# Editing a nanobody against a GIY-YIG domain protein

A leucine on a target loop sits in the middle of this site, touched by all three of the starting nanobody's binding loops (CDRs). On one side lies the end of a helix, and on another a strand that pairs with CDR3. The target is a GIY-YIG domain-containing protein from the candidate phyla of bacteria.

Target sequence: MPSNTTSRVFFYIYILRSLTDGKNYIGYTNNLKRRIKEHEHGLSFSTKFRLPFKLIYFEGCLSEQDAKRREQYLKTTQGRRFTGLRLLEYQRQSAFGTGS

Starting nanobody: QVQLVESGGGSVQPGESLRLSCQASGRSISSYVMAWYRQAPGKQRELVARIYPNGDAKYGDSAWGRFTISRDNTRNTVYLQMTSLNVEDTAVYYCNGGKSIIIFGEEEKQYWGRGTQVTVSS

Folding the sequences together gives this model.
């Protein structure tokens, strides 16, 4: 019998960085691979004209409500500060590797 | 790992049409953002048209209403149909593309063809 995955499924909050405008897109999903393929094939209205993107961060939790709250937080000024500090070394390496 | 080869360029008179083709090899381009750019002598390279994996397109100002970008993922090919050509369309036309989403340490690599010359003269 197939299991009911809604009660045992992680919810992911993820960040894509647009290589077109240099800005982030933040979303959440209970199936990260499927959602990335949707973005990849231009099936998301919010991202299709900002392609291409780089997946730079994700985190997971077991509550959809916590994921929604986290997604909203990451879109705030304080959330952007968190993201900057959380990805500090990655962003430093990317600046050296992409500084042209 | 991806090679792009343009074809279909040539010399034509104003008002005529040309269809450019960009054949990709090495990998499928079905999830790529593909584009045509052009560069006239002494000018900066400019976007002509961009096509997204779902088939939606965006056009530069110079191409609006006259050019159509399309893709055929089964042939791994992108096309630019150019109509109502004028002298200002004289340029080398370049095919360009790259992955729409980069994950797992994949390279942020853009691929470029060598270009095909389009010349419009009376």
């Amino acid at each position: 019998m197939p299991s009911n995955t809604t009660s045992r499924v992680f919810f992911y909050i993820y960040i894509l960085r647009s290589l077109t405008d240099g800005k982030n897109y933040i979303g959440y999903t209970n199936n990260l691979k499927r959602r990335i393929k949707e973005h990849e094939h231009g099936l998301s209205f919010s991202t299709k004209f900002r392609l291409p993107f780089k997946l730079i961060y994700f985190e997971g939790c077991l509550s959809e409500q916590d994921a929604k709250r986290r997604e909203q937080y990451l879109k705030t000024t304080q959330g952007r500060r968190f993201t900057g500090l959380r990805l500090l070394e990655y962003q430093r390496q990317s600046a050296f590797g992409t500084g042209s | 790992q991806v090679q792009l080869v343009e074809s279909g360029g040539g010399s034509v008179q104003p008002g005529e049409s040309l269809r450019l083709s960009c054949q990709a090899s090495g990998r499928s381009i079905s999830s790529y953002v593909m584009a045509w750019y052009r560069q006239a002598p002494g000018k900066q390279r400019e976007l002509v048209a961009r096509i997204y994996p779902n088939g939606d397109a965006k056009y530069g100002d110079s191409a609006w209403g006259r050019f159509t970008i399309s893709r055929d993922n089964t042939r791994n090919t992108v096309y630019l149909q150019m109509t109502s050509l004028n002298v200002e369309d004289t340029a080398v036309y370049y095919c360009n593309g790259g992955k729409s989403i980069i994950i797992f340490g994949e390279e942020e690599k853009q691929y470029w063809g060598r270009g095909t010359q389009v010349t419009v003269s009376s």

Every structure and binding effect here is computed, not measured. Numbering runs sequentially along each chain, without an antibody scheme. Each round edits the incumbent, the best design so far, and is compared with it.

## Round 1: Ser30 to Arg and Asp56 to Trp

Problem: The binder's Ser30 (CDR1) grazes target His41, and its Asp56 (CDR2) rests on target Phe49. Would you expect Arg30 and Trp56 to loosen the hold?

Solution: No, the predicted hold tightens, and this becomes the incumbent. Arg30 lies against His41, and Trp56 against Phe49. Longer reach and an aromatic partner for phenylalanine could each help, but their contributions cannot be separated.

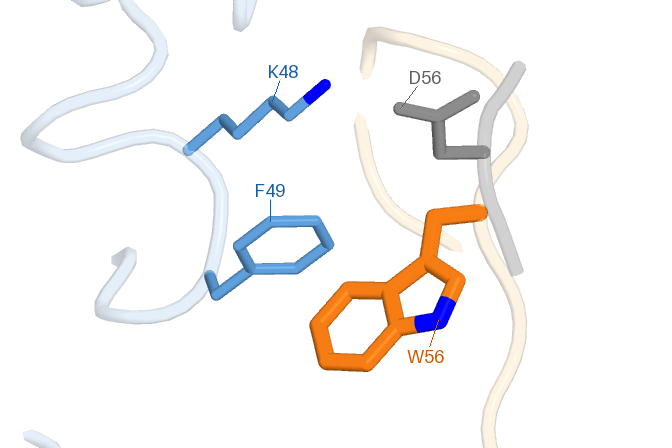
Asp56 to Trp near Lys48 and Phe49, with the old side chain gray, the new one orange and target residues blue. Only one of the repeated predictions is pictured each time, with dashes for its possible hydrogen bonds; the text follows the consensus of the predictions, so the two can differ.

## Round 2: Ile101 to Leu

Problem: Binder Ile101 (CDR3) touches target Ile36, His39, Glu40 and Phe53. Does leucine here affect binding?

Solution: It doesn't appear to in the prediction, so the incumbent stays. Leu101 keeps those neighbors and reaches target Leu16, while binder Ser31 gains a hydrogen bond to Glu40. Either hydrophobic shape seems to fit.

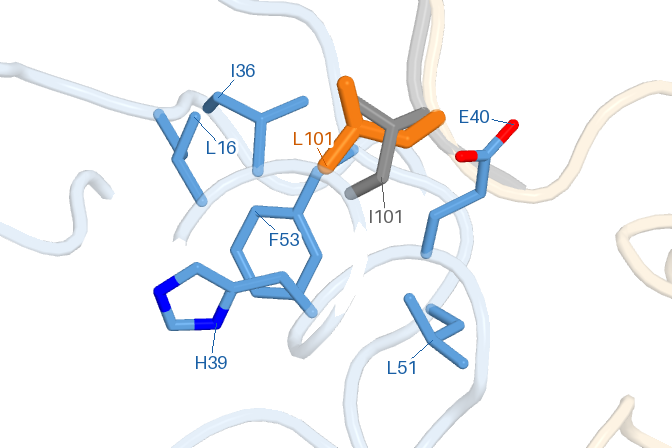
Ile101 to Leu among target Leu16, Ile36, His39, Glu40 and Phe53.

## Round 3: Pro53 to Met

Problem: Binder Pro53 (CDR2) nestles against target Glu40, His41 and Leu51. Is the methionine variant worth synthesizing for tighter binding?

Solution: No, it is predicted to bind far worse and is dropped. No reliable complex emerges. Proline's compact ring may both fit this spot and brace the loop.

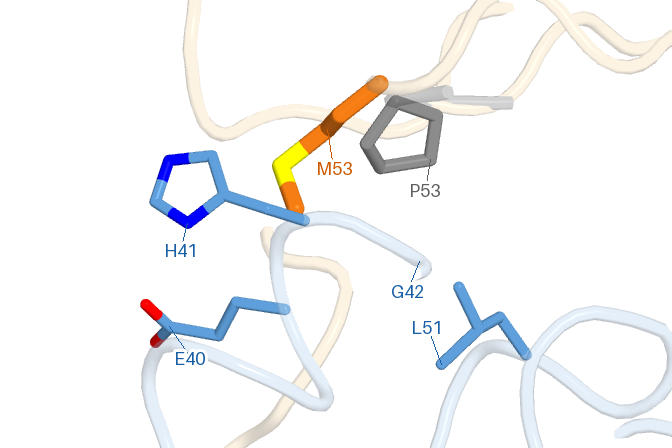
Pro53 to Met beside target Glu40, His41 and Leu51.

## Round 4: Pro53 to Asn and Ile102 to Asp

Problem: Binder Pro53 meets target Glu40, His41 and Leu51. Binder Ile102 (CDR3) lies against target Lys54, its backbone hydrogen-bonded to target Phe53 and Leu55. Would you expect Asn53 and Asp102 to loosen the hold?

Solution: Yes, the predicted hold loosens greatly, and neither is kept. The binder's placement becomes uncertain. Aspartate generally favors strands less than isoleucine does, but losing proline could be enough by itself.

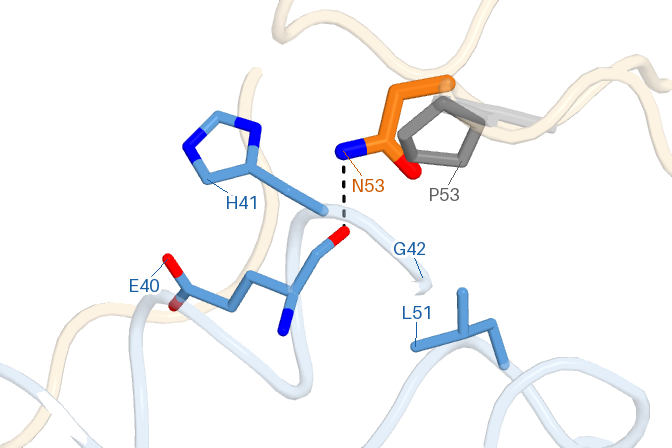
Pro53 to Asn beside target Glu40, His41 and Leu51.

## Round 5: Ser31 to Met

Problem: Binder Ser31 (CDR1) sits against target Glu40. Does methionine here affect binding?

Solution: It seems to: predicted binding weakens sharply, so serine stays. No dependable arrangement is found. A long nonpolar chain may crowd the charged end of the target's helix.

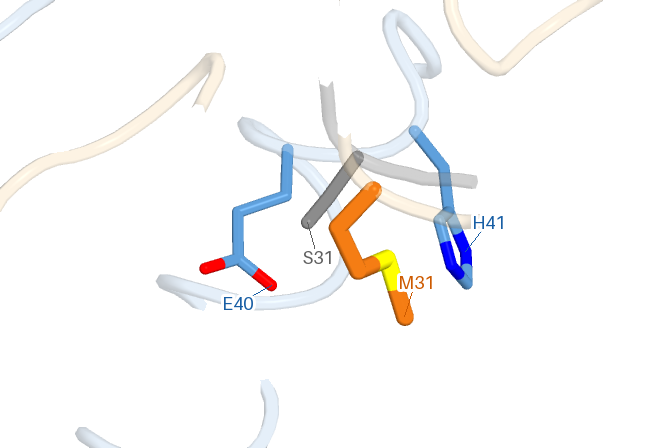
Ser31 to Met near target Glu40 and His41.

## Round 6: Ser100 to Tyr

Problem: Binder Ser100 (CDR3) hydrogen-bonds to target Glu40's backbone, touches target Leu51 and pairs its own backbone with target Phe53. Is the tyrosine variant worth making?

Solution: No, predicted binding is far worse, and the incumbent stands. The chains find no convincing fit, probably because a large ring lacks room where their backbones come so close.

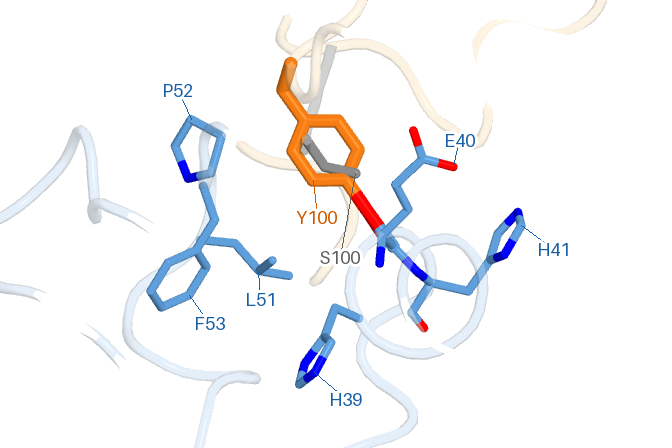
Ser100 to Tyr among target His39, Glu40, Leu51 and Phe53.

## Round 7: Ile103 to Val

Problem: Binder Ile103 (CDR3) leans on target Leu55. Would you expect valine to loosen the hold?

Solution: No, the predicted hold is about the same, and isoleucine stays. Val103 still meets Leu55, suggesting that the extra carbon adds little.

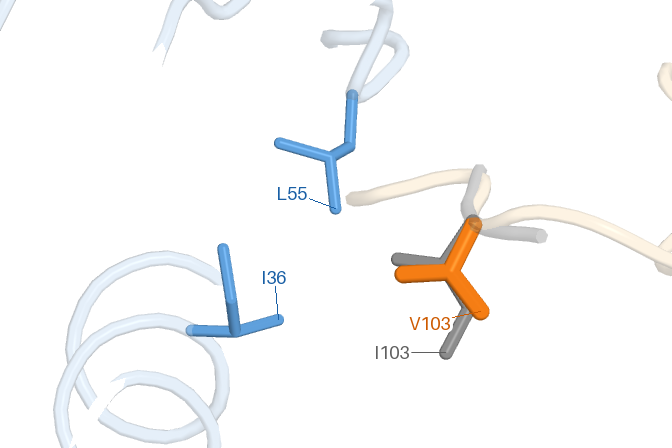
Ile103 to Val near target Ile36 and Leu55.

## Round 8: Ser31 to Asn and Ile101 to Val

Problem: Binder Ser31 touches target Glu40, while binder Ile101 meets target Ile36, His39, Glu40 and Phe53. Do Asn31 and Val101 affect binding?

Solution: They don't appear to in the model, and the incumbent remains. Asn31 only brushes Glu40 and His41, while Val101 keeps His39 and Glu40 but loses Ile36 and Phe53. The thinner contacts do not explain the level result, though both edits preserve their residue's general chemistry.

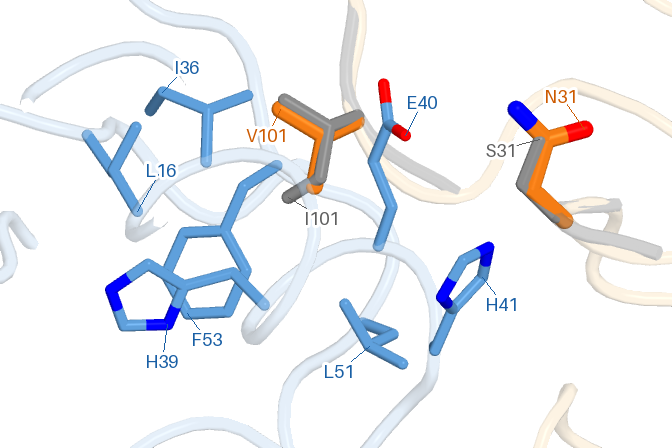
Ser31 to Asn and Ile101 to Val near target Ile36, His39, Glu40, His41 and Phe53.

## Round 9: Pro53 to Tyr

Problem: Binder Pro53 is flanked by target Glu40, His41 and Leu51. Is a tyrosine variant worth synthesizing?

Solution: No, it is expected to bind far worse, so proline remains. The complex cannot be placed reliably. Flexible, polar and aromatic replacements have now fared alike (asparagine alongside another edit), which points to proline's particular shape or rigidity.

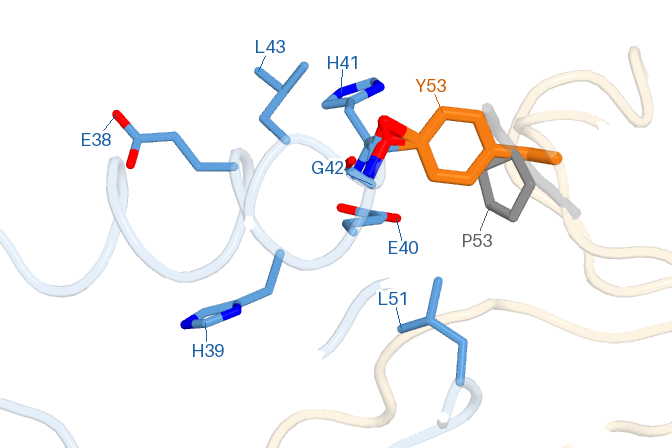
Pro53 to Tyr near target His39, Glu40, His41, Gly42 and Leu51.

## Round 10: Ser100 to Gly

Problem: Binder Ser100 touches target Leu51 and bonds to the backbones of target Glu40 and Phe53. Would you expect glycine to loosen the hold?

Solution: Yes, the predicted hold loosens, and serine stays. Gly100 bonds to Glu40 and Phe53 through its backbone but loses Leu51.

Other contacts shift too. Binder Arg30 leaves target His41, and binder Pro53 leaves Leu51. Binder Asn54 trades target Gly42 for His41, while binder Tyr52 reaches Gly42 and bonds to target Lys48's backbone. Serine's small side chain may help seat the whole interface.

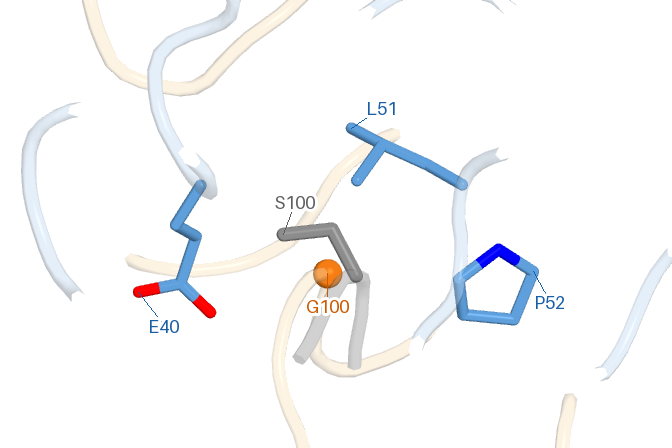
Ser100 to Gly beside target Glu40, Leu51 and Pro52.

## Round 11: Ser100 to Pro

Problem: Binder Ser100 lies against target Leu51, bonding to target Glu40 and Phe53. Does proline here affect binding?

Solution: It seems to: modelled binding weakens greatly, and the edit is discarded. No trustworthy complex forms. Proline lacks both a hydroxyl and a backbone NH, so it probably disrupts the hydrogen bonding here.

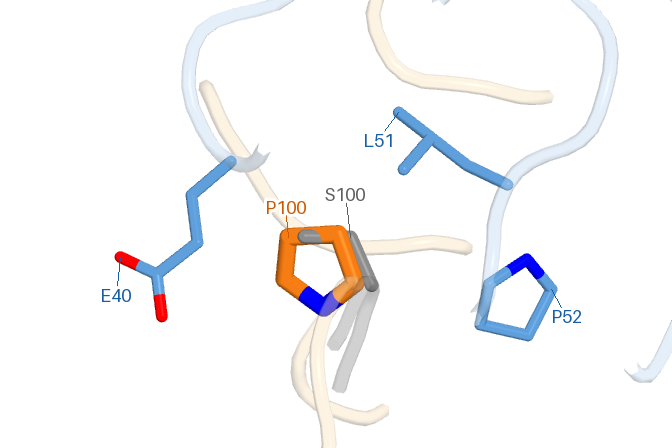
Ser100 to Pro beside target Glu40, Leu51 and Pro52.

## Round 12: Trp56 to Ser and Glu106 to Gly

Problem: Binder Trp56 rests on target Phe49, while binder Glu106 (CDR3) has no lasting target contact. Is a variant with Ser56 and Gly106 worth making?

Solution: No, it is predicted to bind far worse, and both edits are dropped. The model settles on no clear placement. Serine may leave Phe49 uncovered, or glycine may make CDR3 too flexible; this round cannot say which.

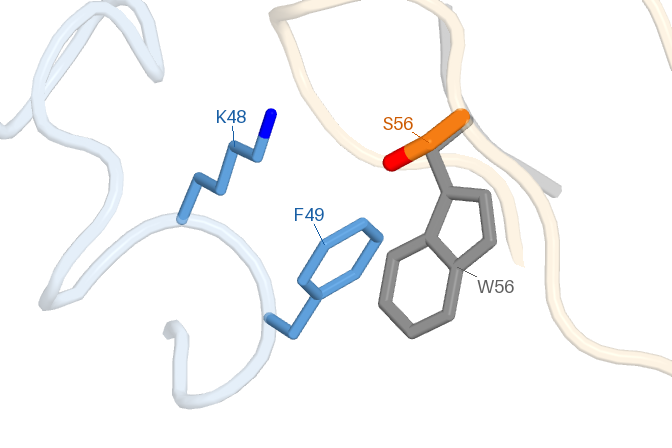
Trp56 to Ser near target Lys48 and Phe49.

## Round 13: Tyr52 to His

Problem: Binder Tyr52 (CDR2) contacts target Leu51. Would you expect histidine to loosen the hold?

Solution: No, the predicted hold tightens greatly, giving a new incumbent. His52 keeps Leu51, adds target Phe49 and hydrogen-bonds to target Lys48's backbone. The smaller ring probably fits this loop better and puts a nitrogen within bonding distance.

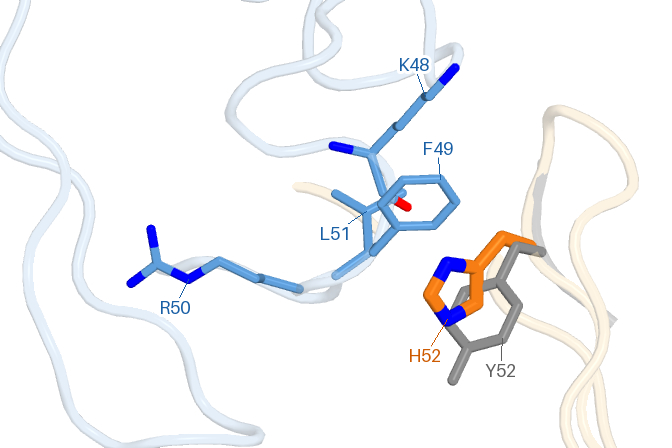
Tyr52 to His beside target Lys48, Phe49, Arg50 and Leu51.

## Round 14: Asn54 to Gly

Problem: Binder Asn54 (CDR2) touches target Gly42 and hydrogen-bonds to its backbone. Does glycine here affect binding?

Solution: It seems to: predicted binding improves, and the variant becomes the incumbent. Gly54 gives up Gly42 for a backbone-to-backbone hydrogen bond with target His41. Having no side chain may let the loop turn closer to the target.

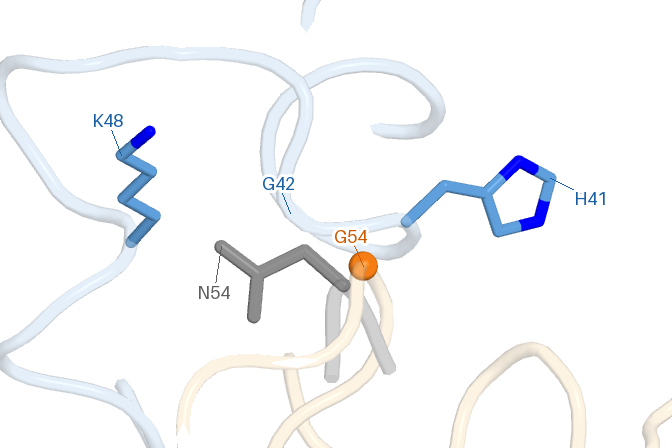
Asn54 to Gly near target His41, Gly42 and Lys48.

## Round 15: Ser31 to Asn and His52 to Tyr

Problem: Binder Ser31 now touches target Glu40 and hydrogen-bonds to target His41. Binder His52 meets target Phe49 and Leu51 and bonds to Lys48's backbone. Is a variant with Asn31 and Tyr52 worth synthesizing?

Solution: No, predicted binding is far worse, and the incumbent holds. Asn31 keeps only Glu40, and Tyr52 only Leu51. Round 13 makes the loss of histidine the likelier cause, though the lost His41 bond may contribute.

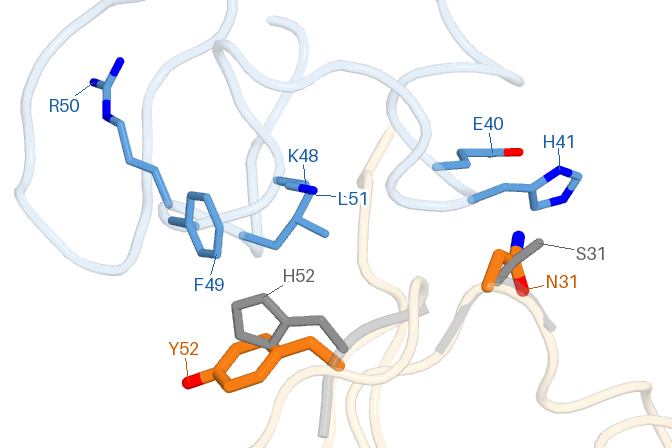
Ser31 to Asn and His52 to Tyr near target Glu40, His41, Lys48, Phe49 and Leu51.

## Round 16: Val33 to Glu

Problem: Binder Val33 (CDR1) sits against target Leu51. Would you expect glutamate to loosen the hold?

Solution: Yes, the predicted hold loosens greatly, so valine stays. Glu33 touches target Leu51 and Pro52, but binder His52 loses Lys48 and Phe49, and binder Pro53 loses target Glu40. A charge in this hydrophobic spot probably unsettles CDR2.

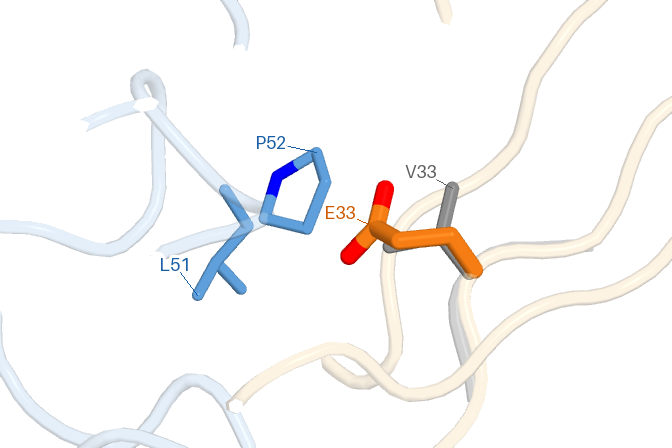
Val33 to Glu beside target Leu51 and Pro52.

## The resulting design

The overall best carries Ser30 to Arg, Tyr52 to His, Asn54 to Gly and Asp56 to Trp. It is predicted to bind far better than the starting nanobody, with a confidently modelled interface.

Final nanobody: QVQLVESGGGSVQPGESLRLSCQASGRSIRSYVMAWYRQAPGKQRELVARIHPGGWAKYGDSAWGRFTISRDNTRNTVYLQMTSLNVEDTAVYYCNGGKSIIIFGEEEKQYWGRGTQVTVSS

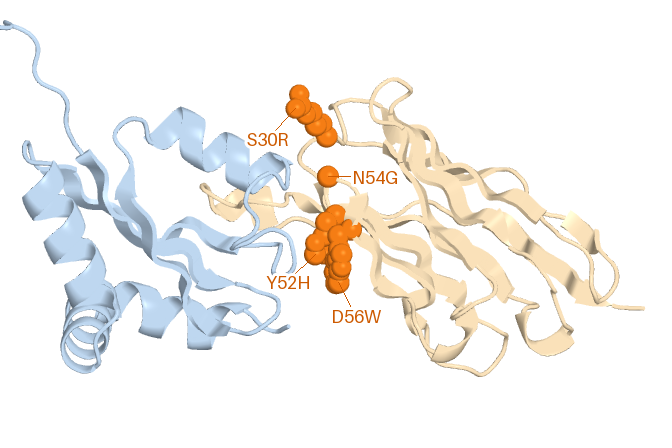
The final complex, with the target pale blue, the binder pale orange and side chains that differ from the start as orange spheres.

## What this target wants

Around target Leu51, the predictions favor compact binder residues: nonpolar Val33, rigid Pro53 and small, hydrogen-bonding Ser100. Along the target's Lys48 and Phe49, they favor histidine at binder position 52, the clearest single gain. Near target His41, they favor glycine at 54 and a small polar residue at 31. Arg30 and Trp56 are favored as a pair.

In every case the binder is built on CDR3, which in the best design pairs its backbone with target Phe53 and Leu55 through positions 100 and 102. Positions 101 and 103 tolerate the similar hydrophobic side chains tried. Binder Lys99 and Glu108 form modelled salt bridges with target Glu40 and Lys54, respectively, though neither is tested.

The predictions argue against replacing the binder's Pro53 or Ser100, returning to tyrosine at 52, or placing a long nonpolar chain at 31 or a negative charge at 33.